The surface this binder covers, on a DUF4174 domain-containing protein from Marivita, is mostly loop: a hydrophobic run of leucine, tryptophan and isoleucine, bordered by charged side chains and accessible backbone. The binder is a helical miniprotein of 70 residues. All structures and binding outcomes described here are computational predictions, and none has been measured.

Target sequence: MLAALLFAVPVMGQAQDDSATIDDLSIDMIRSAENVTLEEFLWIKRPIVVFADSPADPRYVQQMQYLTSDLNALDLRDVVIITDTNPSERSSARIALRPRGFMLAIIDKDGGVKQRKPLPWSVREISRAIDKMPTRQQEIQDRTEESPRG

Starting binder: MSLERLMRIYLRIIREVEETGDPRETLNEARREEGLPARVMRVYGRLLPRYLRDPSSIADAEEPLRAAAQ

Predicted structure:
Amino acid sequence: MLAALLFAVPVMGQAQDDSATIDDLSIDMIRSAENVTLEEFLWIKRPIVVFADSPADPRYVQQMQYLTSDLNALDLRDVVIITDTNPSERSSARIALRPRGFMLAIIDKDGGVKQRKPLPWSVREISRAIDKMPTRQQEIQDRTEESPRG
Amino acid sequence: MSLERLMRIYLRIIREVEETGDPRETLNEARREEGLPARVMRVYGRLLPRYLRDPSSIADAEEPLRAAAQ
């Protein structure tokens, strides 16, 4: 397996980099809460944490459908999606945030919890909430100064 | 800003995290006190967890901090 990936697996070939990037993006952007700590994302990513009591919760299913419908908009804002659908594992995120049933949490790069929502949000609403953060406004300003419109 | 300044700040961050066990507050205080831009904070955020797992990784800090100093 590893040797095939290193030498010329057709998936790694020159076929469709954008398609492979989208599949790779969802693999890299969606993490189980049992496998991460929020601290590992400090000043790297904005965690969006999706809590439910089971993966069958309709609000969890709807939230994940929303998030996966526009991963590029979330990636632009340095989002990582963290899922926790098993309260018995007592993830560090669950211990810290103490959700009841479904909860959507939006956390800025400084580790501050900015939103706690009891119902699913669209990527548009999530993006608007992130774009109001001072850290995000500075990122937008820095990007404009590095690549001025011209 | 200079590589030398960013290295001194990073070494202070490491010392304070080792003493307090609090990377969030240490990073946020350093950003506030030193006026650090997002590109520098991103580098510190990547470097610090690696250092805490393996202190020999300090040898890898210079290249990304030099790039961030530009």
């Amino acid at each position: 397996m590893l040797a095939a990936l290193l030498f010329a697996v057709p998936v790694m070939g020159q076929a469709q980099d954008d398609s492979a990037t989208i599949d790779d993006l969802s693999i890299d952007m969606i993490r189980s809460a049992e496998n991460v700590t929020l601290e590992e994302f400090l000043w790297i990513k904005r965690p969006i944490v999706v809590f439910a009591d089971s993966p069958a919760d309709p609000r969890y299913v709807q939230q994940m459908q929303y998030l996966t419908s526009d991963l590029n908009a979330l990636d632009l804002r340095d989002v990582v999606i963290i899922t926790d659908t098993n309260p018995s594992e007592r993830s560090s995120a669950r211990i810290a945030l103490r959700p009841r049933g479904f909860m959507l949490a939006i956390i800025d790069k400084d580790g501050g919890v900015k939103q706690r929502k009891p119902l699913p949000w669209s990527v548009r609403e999530i993006s608007r909430a992130i774009d109001k953060m001072p850290t995000r406004q500075q990122e937008i300003q820095d990007r404009t100064e590095e690549s001025p419109r011209g | 800003m200079s590589l030398e300044r960013l290295m001194r700040i990073y070494l202070r961050i490491i010392r304070e995290v080792e003493e307090t066990g609090d990377p969030r507050e240490t990073l946020n205080e350093a950003r506030r006190e030193e006026g650090l831009p997002a590109r520098v904070m991103r580098v510190y955020g990547r470097l610090l967890p690696r250092y805490l797992r393996d202190p020999s990784s300090i040898a890898d800090a210079e290249e990304p901090l030099r790039a961030a100093a530009q």

In the computed starting complex, the binder's second helix lies across target Leu42 and Trp43 and reaches the loop bearing target Asp110 and Gly111. Its third helix meets target Trp43 and Ile44. This design is the current lead until a variant outscores it.

## Trial 1: positions 24, 28 and 45

Asparagine in place of Arg24, leucine in place of Asn28 and methionine in place of Gly45 together score far below the starting design. No reliable bound arrangement emerges. Binder Arg24 and Asn28 both hydrogen-bond to the backbone of target Asp110, while binder Gly45 lies near target Leu42 and Ile44, so lost bonds or added bulk could be responsible.

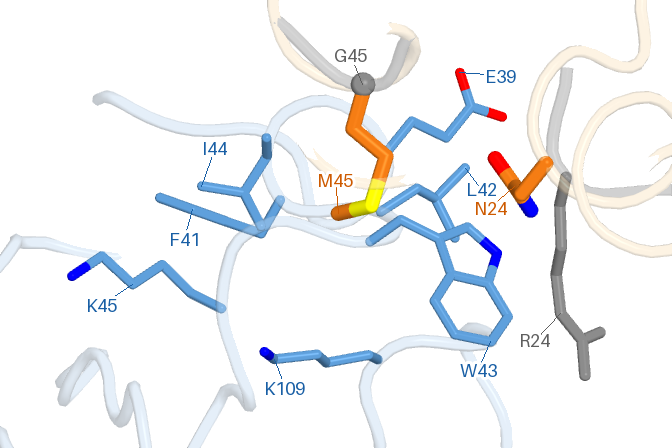
Asparagine in place of Arg24 and methionine in place of Gly45 are overlaid on the earlier pose, with old side chains gray, new ones orange and target residues, including Leu42, Trp43 and Ile44, blue. These views use one predicted model apiece and draw its polar contacts as dashes; the text counts only contacts that most of the models share.

## Trial 2: positions 24, 44 and 45

Lysine in place of Arg24, phenylalanine in place of Tyr44 and alanine in place of Gly45 are predicted to weaken binding. Lysine keeps arginine's packing, but its hydrogen bond goes to the backbone of target Gly111 instead of Asp110. The other two replacements make little or no steady contact. Binder Pro23 loses target Glu39 and binder Leu27 loses target Trp43, suggesting a shifted second helix.

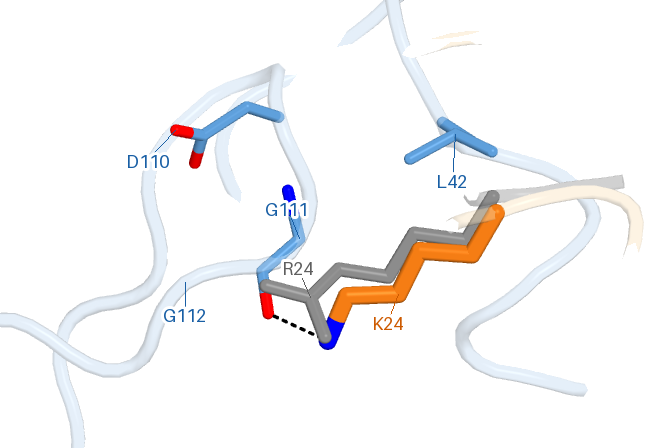
Lysine in place of Arg24, beside target Leu42, Asp110 and Gly111.

## Trial 3: position 31

Histidine in place of Arg31 scores above the current lead and is carried forward. Both side chains rest against target Trp43 from the second helix, and the compact imidazole may suit the indole ring better than a flexible cation does. Binder Arg42 also gains a salt bridge to target Asp78.

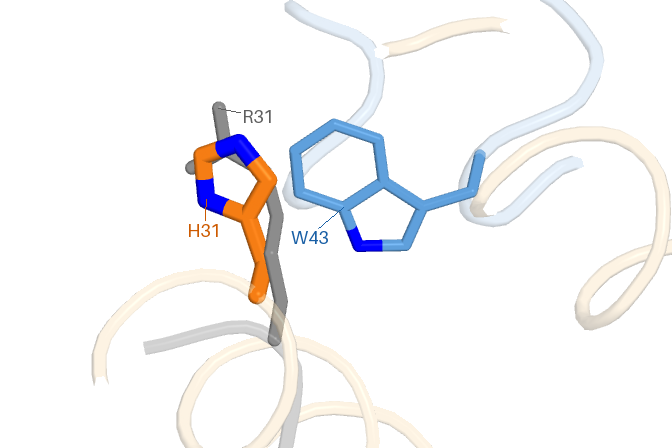
Histidine in place of Arg31, beside target Trp43.

## Trial 4: position 28

With valine in place of Asn28, the design is far less likely to bind, by the model, and cannot be placed with confidence. Asparagine's amide hydrogen-bonds to both target Trp43 and the backbone of target Asp110, bridging two loops. Valine's hydrocarbon side chain can make neither bond, which probably explains the drop.

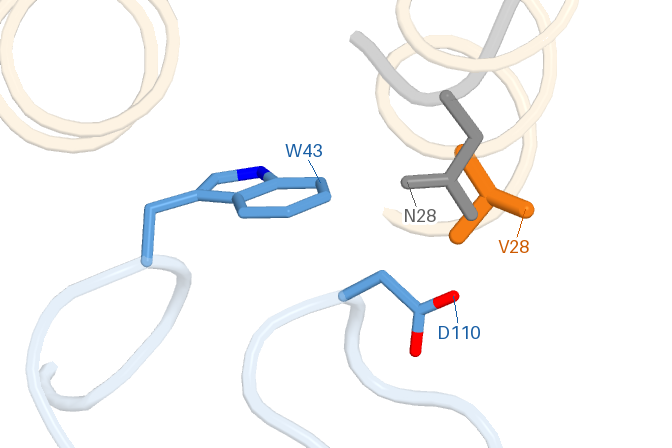
Valine in place of Asn28, with target Trp43 and Asp110.

## Trial 5: position 41

Tryptophan in place of Met41 is predicted to weaken binding sharply. This third-helix position still touches target Trp43, and contacts appear elsewhere, including a salt bridge from binder Arg39 to target Glu146. The contacts do not explain the loss; perhaps a rigid indole fits less well than pliable methionine.

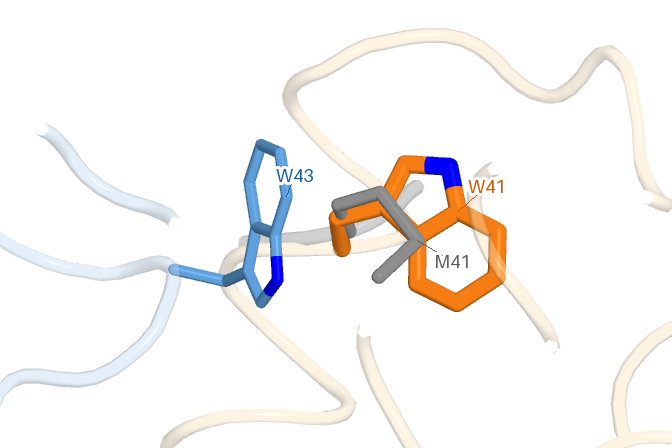
Tryptophan in place of Met41, next to target Trp43.

## Trial 6: position 24

Glycine in place of Arg24 scores far below the current lead, with no dependable pose. Removing the side chain gives up its packing against target Leu42 and Gly111, and presumably the bond to target Asp110. Glycine may also loosen the helix.

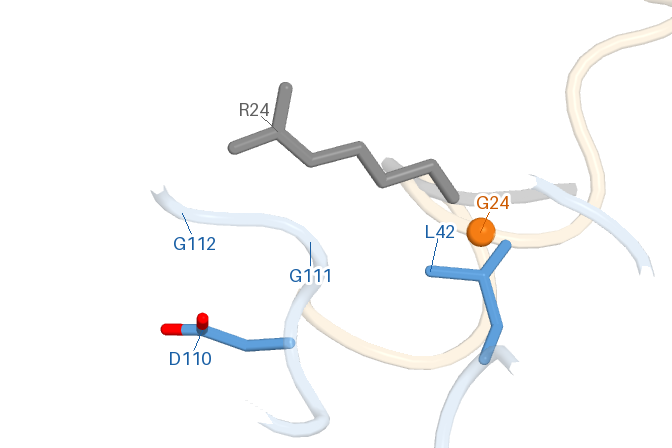
Glycine in place of Arg24, overlaid on the earlier pose near target Leu42, Asp110 and Gly111.

## Trial 7: positions 27 and 31

Methionine in place of Leu27 and tyrosine in place of His31 make binding much less likely, by the model. Both keep their target partners, yet binder Arg24 trades the backbone of target Asp110 for that of Gly111, and binder Asn28 loses its bond to target Trp43 and its packing against target Asp110. The larger pair may displace these polar neighbours.

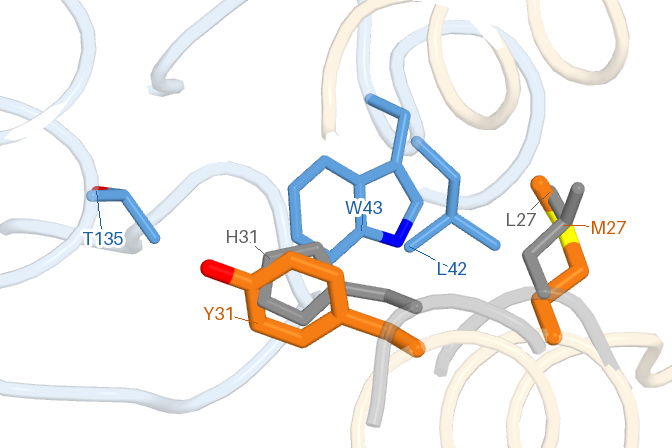
Tyrosine in place of His31 and methionine in place of Leu27, with target Leu42 and Trp43.

## Trial 8: position 24

Tyrosine in place of Arg24 is predicted to weaken binding greatly, leaving the binder's placement uncertain. A stiff ring probably cannot imitate arginine, which lies along target Leu42 while reaching the backbone of target Asp110.

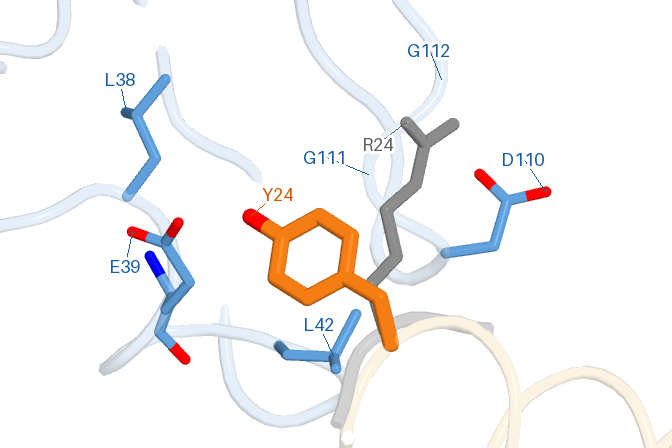
Tyrosine in place of Arg24, near target Leu42, Asp110 and Gly111.

## Trial 9: positions 34 and 59

Histidine in place of Glu34 and arginine in place of Ala59 score above the current lead, and both are kept. Neither position, on the second and fourth helices respectively, touches the target steadily before or after, so contacts offer no explanation. The more positive net charge may complement this site's many acidic residues.

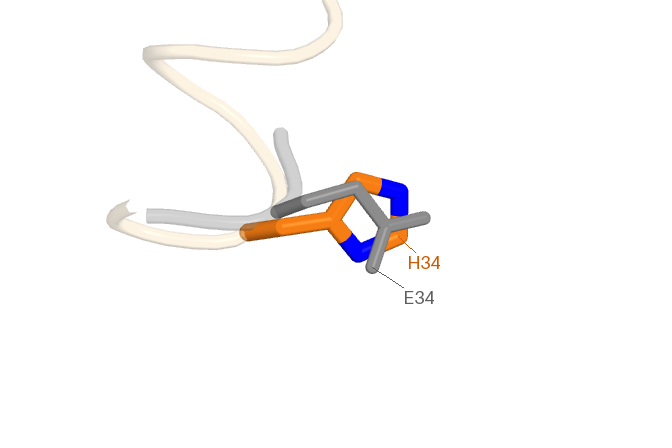
Histidine in place of Glu34, with no target residue near enough to draw.

## Trial 10: positions 37 and 41

With histidine in place of Pro37 and valine in place of Met41, the design scores far below the current lead and has no convincing pose. The loop proline only grazes target Asp142 but may shape the turn into the third helix. Short, branched valine may fail to reach target Trp43. Either replacement could be responsible.

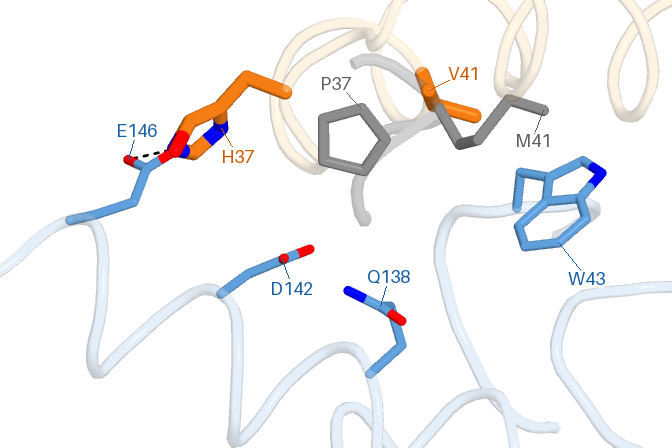
Valine in place of Met41 and histidine in place of Pro37, with target Trp43 and Asp142.

## Trial 11: position 31

Threonine in place of His31 leaves the design far less likely to bind, by the model. No trustworthy complex is predicted. Histidine and arginine both offer target Trp43 a flat group, whereas threonine has none and is probably too short.

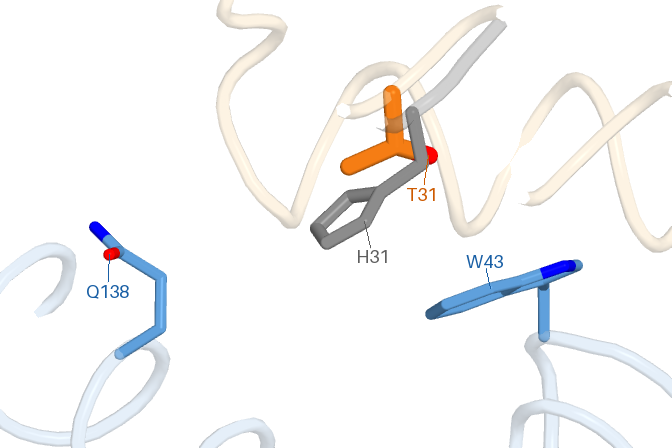
Threonine in place of His31, near target Trp43 and Gln138.

## Trial 12: positions 27, 36 and 39

Tyrosine in place of Leu27, valine in place of Leu36 and methionine in place of Arg39 are predicted to weaken binding severely, and the pose becomes unreliable. Of the three, only Leu27 holds a steady contact in the current lead, with target Trp43. Crowding there is plausible, though the replacements cannot be separated.

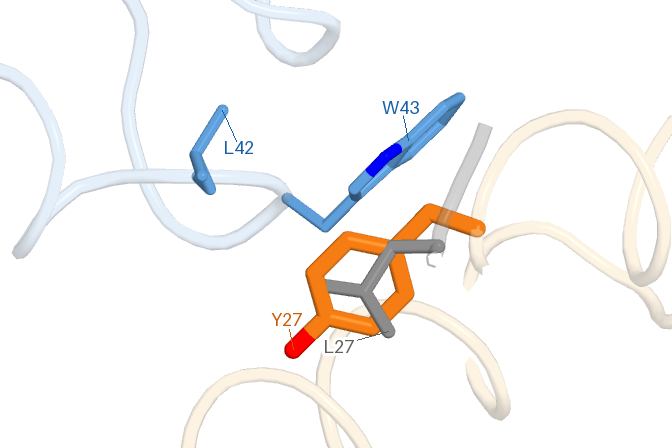
Tyrosine in place of Leu27, overlaid on the earlier pose beside target Leu42 and Trp43.

## Trial 13: position 36

Isoleucine in place of Leu36 scores below the current lead. Neither makes lasting contact with the target, so the cause is probably indirect: branching nearer the backbone may disturb the loop joining the two interface helices.

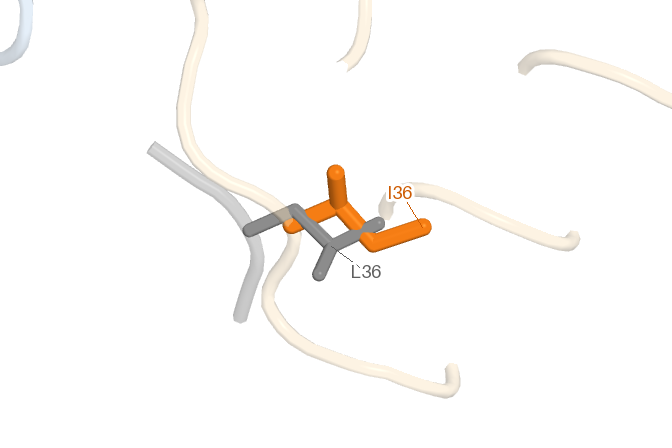
Isoleucine in place of Leu36, with no target residue within drawing distance.

## Trial 14: position 28

Histidine in place of Asn28 makes binding far less likely, by the model. The binder adopts a different pose, in which histidine touches target Glu40 and Trp43 and bonds to the Glu40 backbone. The bridge to target Asp110 is gone, suggesting that polarity without asparagine's geometry is insufficient.

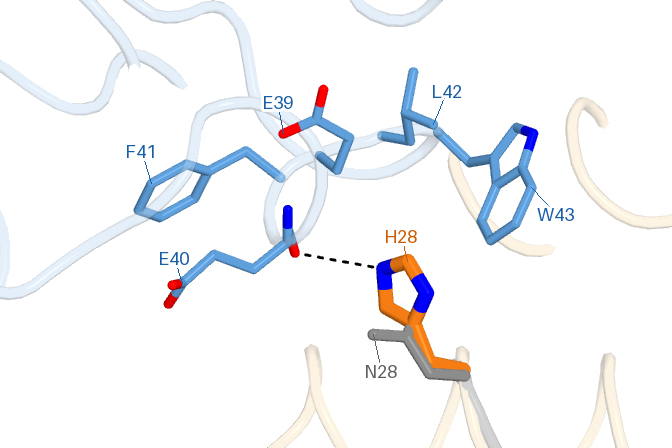
Histidine in place of Asn28, with the old binder overlaid on the new pose near target Glu40 and Trp43.

## Trial 15: position 27

Methionine in place of Leu27 scores about level with the current lead and is not adopted. It keeps the contact with target Trp43 and also touches target Leu42, so either aliphatic chain seems to serve. This points to the tyrosine, or the pairing, as the difficulty in trial 7.

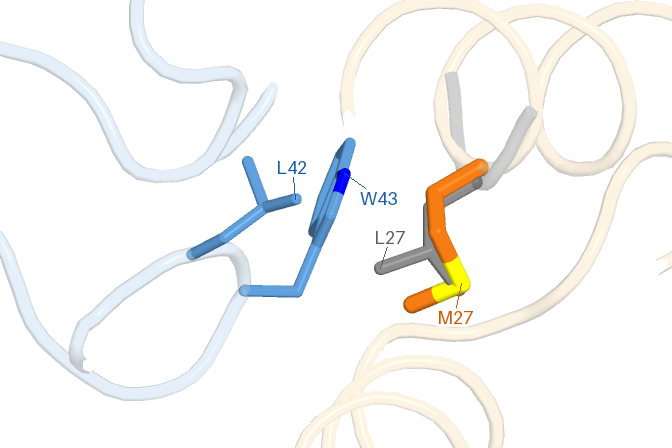
Methionine in place of Leu27, beside target Leu42 and Trp43.

## Trial 16: positions 38, 46 and 49

Serine in place of Ala38, glutamate in place of Arg46 and asparagine in place of Pro49 are predicted to strengthen binding, and all are carried forward. Where alanine only brushes the target, serine packs against target Glu139 and hydrogen-bonds to target Asp142 through both hydroxyl and backbone. Glutamate retains the contact with target Ile44. Asparagine, unlike proline, reaches target Glu40 and bonds to its backbone.

Binder Arg42 now also touches target Ile44, although it nears the like charge of target Lys45. The third helix appears better secured at both ends, and losing proline may steady it, but no single replacement can be credited.

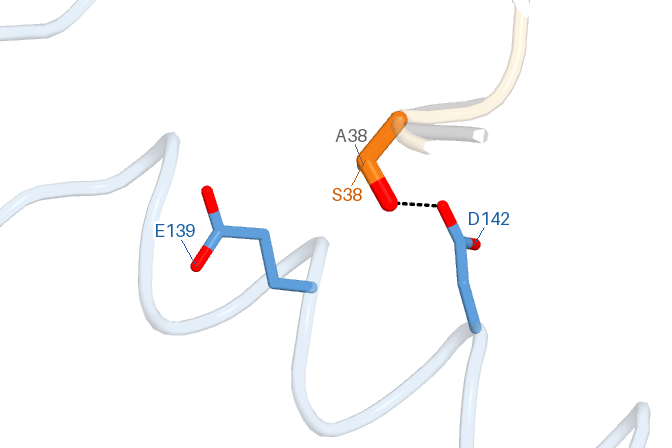
Serine in place of Ala38, with target Glu139 and Asp142.

## Trial 17: positions 29, 57 and 69

Arginine in place of Glu29, threonine in place of Ser57 and valine in place of Ala69 leave predicted binding essentially unchanged, and the current lead stands. These second- and fourth-helix positions have no persistent target contact in either design.

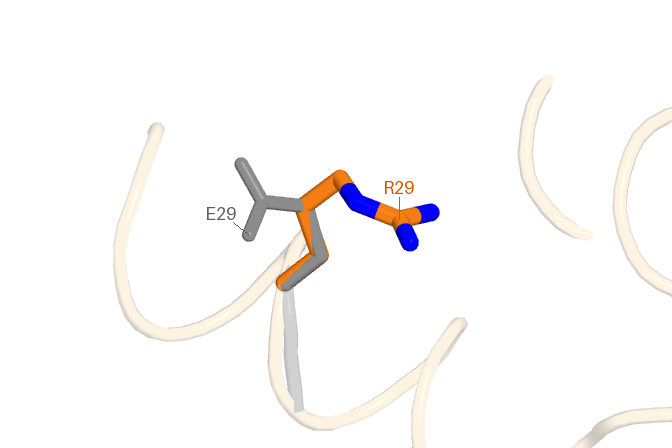
Arginine in place of Glu29, with no target residue close enough to show.

## Trial 18: position 49

With arginine in place of Asn49, the design is about as likely to bind, by the model, so asparagine stays. Arginine loses the backbone bond to target Glu40 but lies against both that residue and target Ile44, perhaps an even exchange.

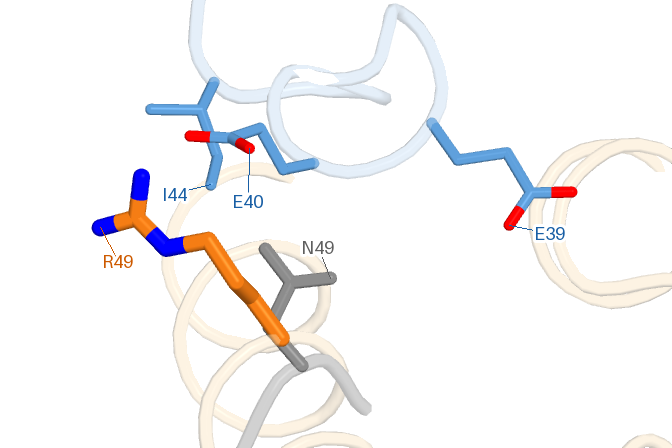
Arginine in place of Asn49, near target Glu40 and Ile44.

## Trial 19: positions 23, 24 and 42

Arginine in place of Pro23, lysine in place of Arg24 and lysine in place of Arg42 score roughly on a par with the current lead and are not kept. Binder Arg23 adds a bond to the backbone of target Glu39, while Lys24 again bonds to target Gly111 instead of Asp110. Binder Lys42 gives up the salt bridge to target Asp78 but escapes the like charges of target Lys45 and Lys109. Gains and losses may cancel.

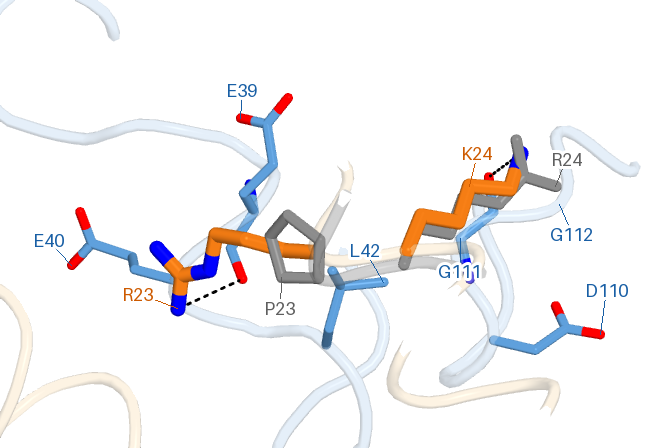
Lysine in place of Arg24 and arginine in place of Pro23, with target Glu39, Leu42 and Gly111.

## The resulting design and its interface

The best design comes from trial 16. It carries His31, His34, Ser38, Glu46, Asn49 and Arg59, scores far above the start, and has a confidently predicted interface.

Final binder: MSLERLMRIYLRIIREVEETGDPRETLNEAHREHGLPSRVMRVYGELLNRYLRDPSSIRDAEEPLRAAAQ

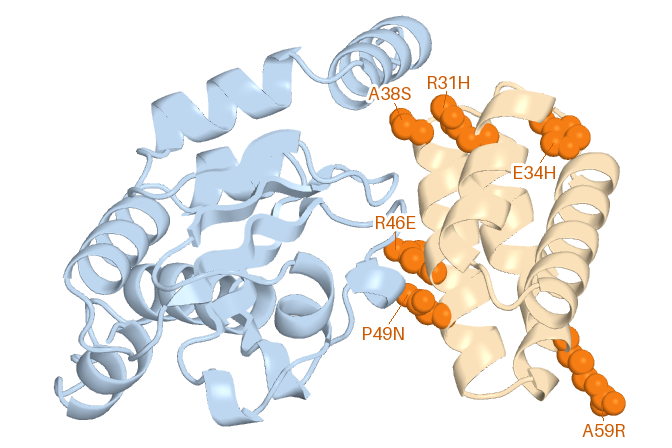
The whole complex, with the target pale blue, the binder pale orange and side chains that differ from the start as orange spheres.

The predictions favor a binder that surrounds target Trp43 with moderately sized side chains while hydrogen-bonding to the backbone around target Asp110. On the binder, that means asparagine at 28 to bridge the loops, leucine or methionine at 27, histidine at 31 and methionine at 41. Position 24 calls for a long, flexible cation: arginine, or lysine in some combinations.

Along the binder's third helix, the favored set has a small hydrogen-bond donor at 38 facing target Asp142, side chains at 42 and 46 long enough to lie against target Ile44, and asparagine or arginine at 49 beside target Glu40. The replacements to avoid, by the model, are glycine or tyrosine at 24, valine or histidine at 28, threonine at 31, tryptophan at 41, and even the conservative isoleucine at loop position 36.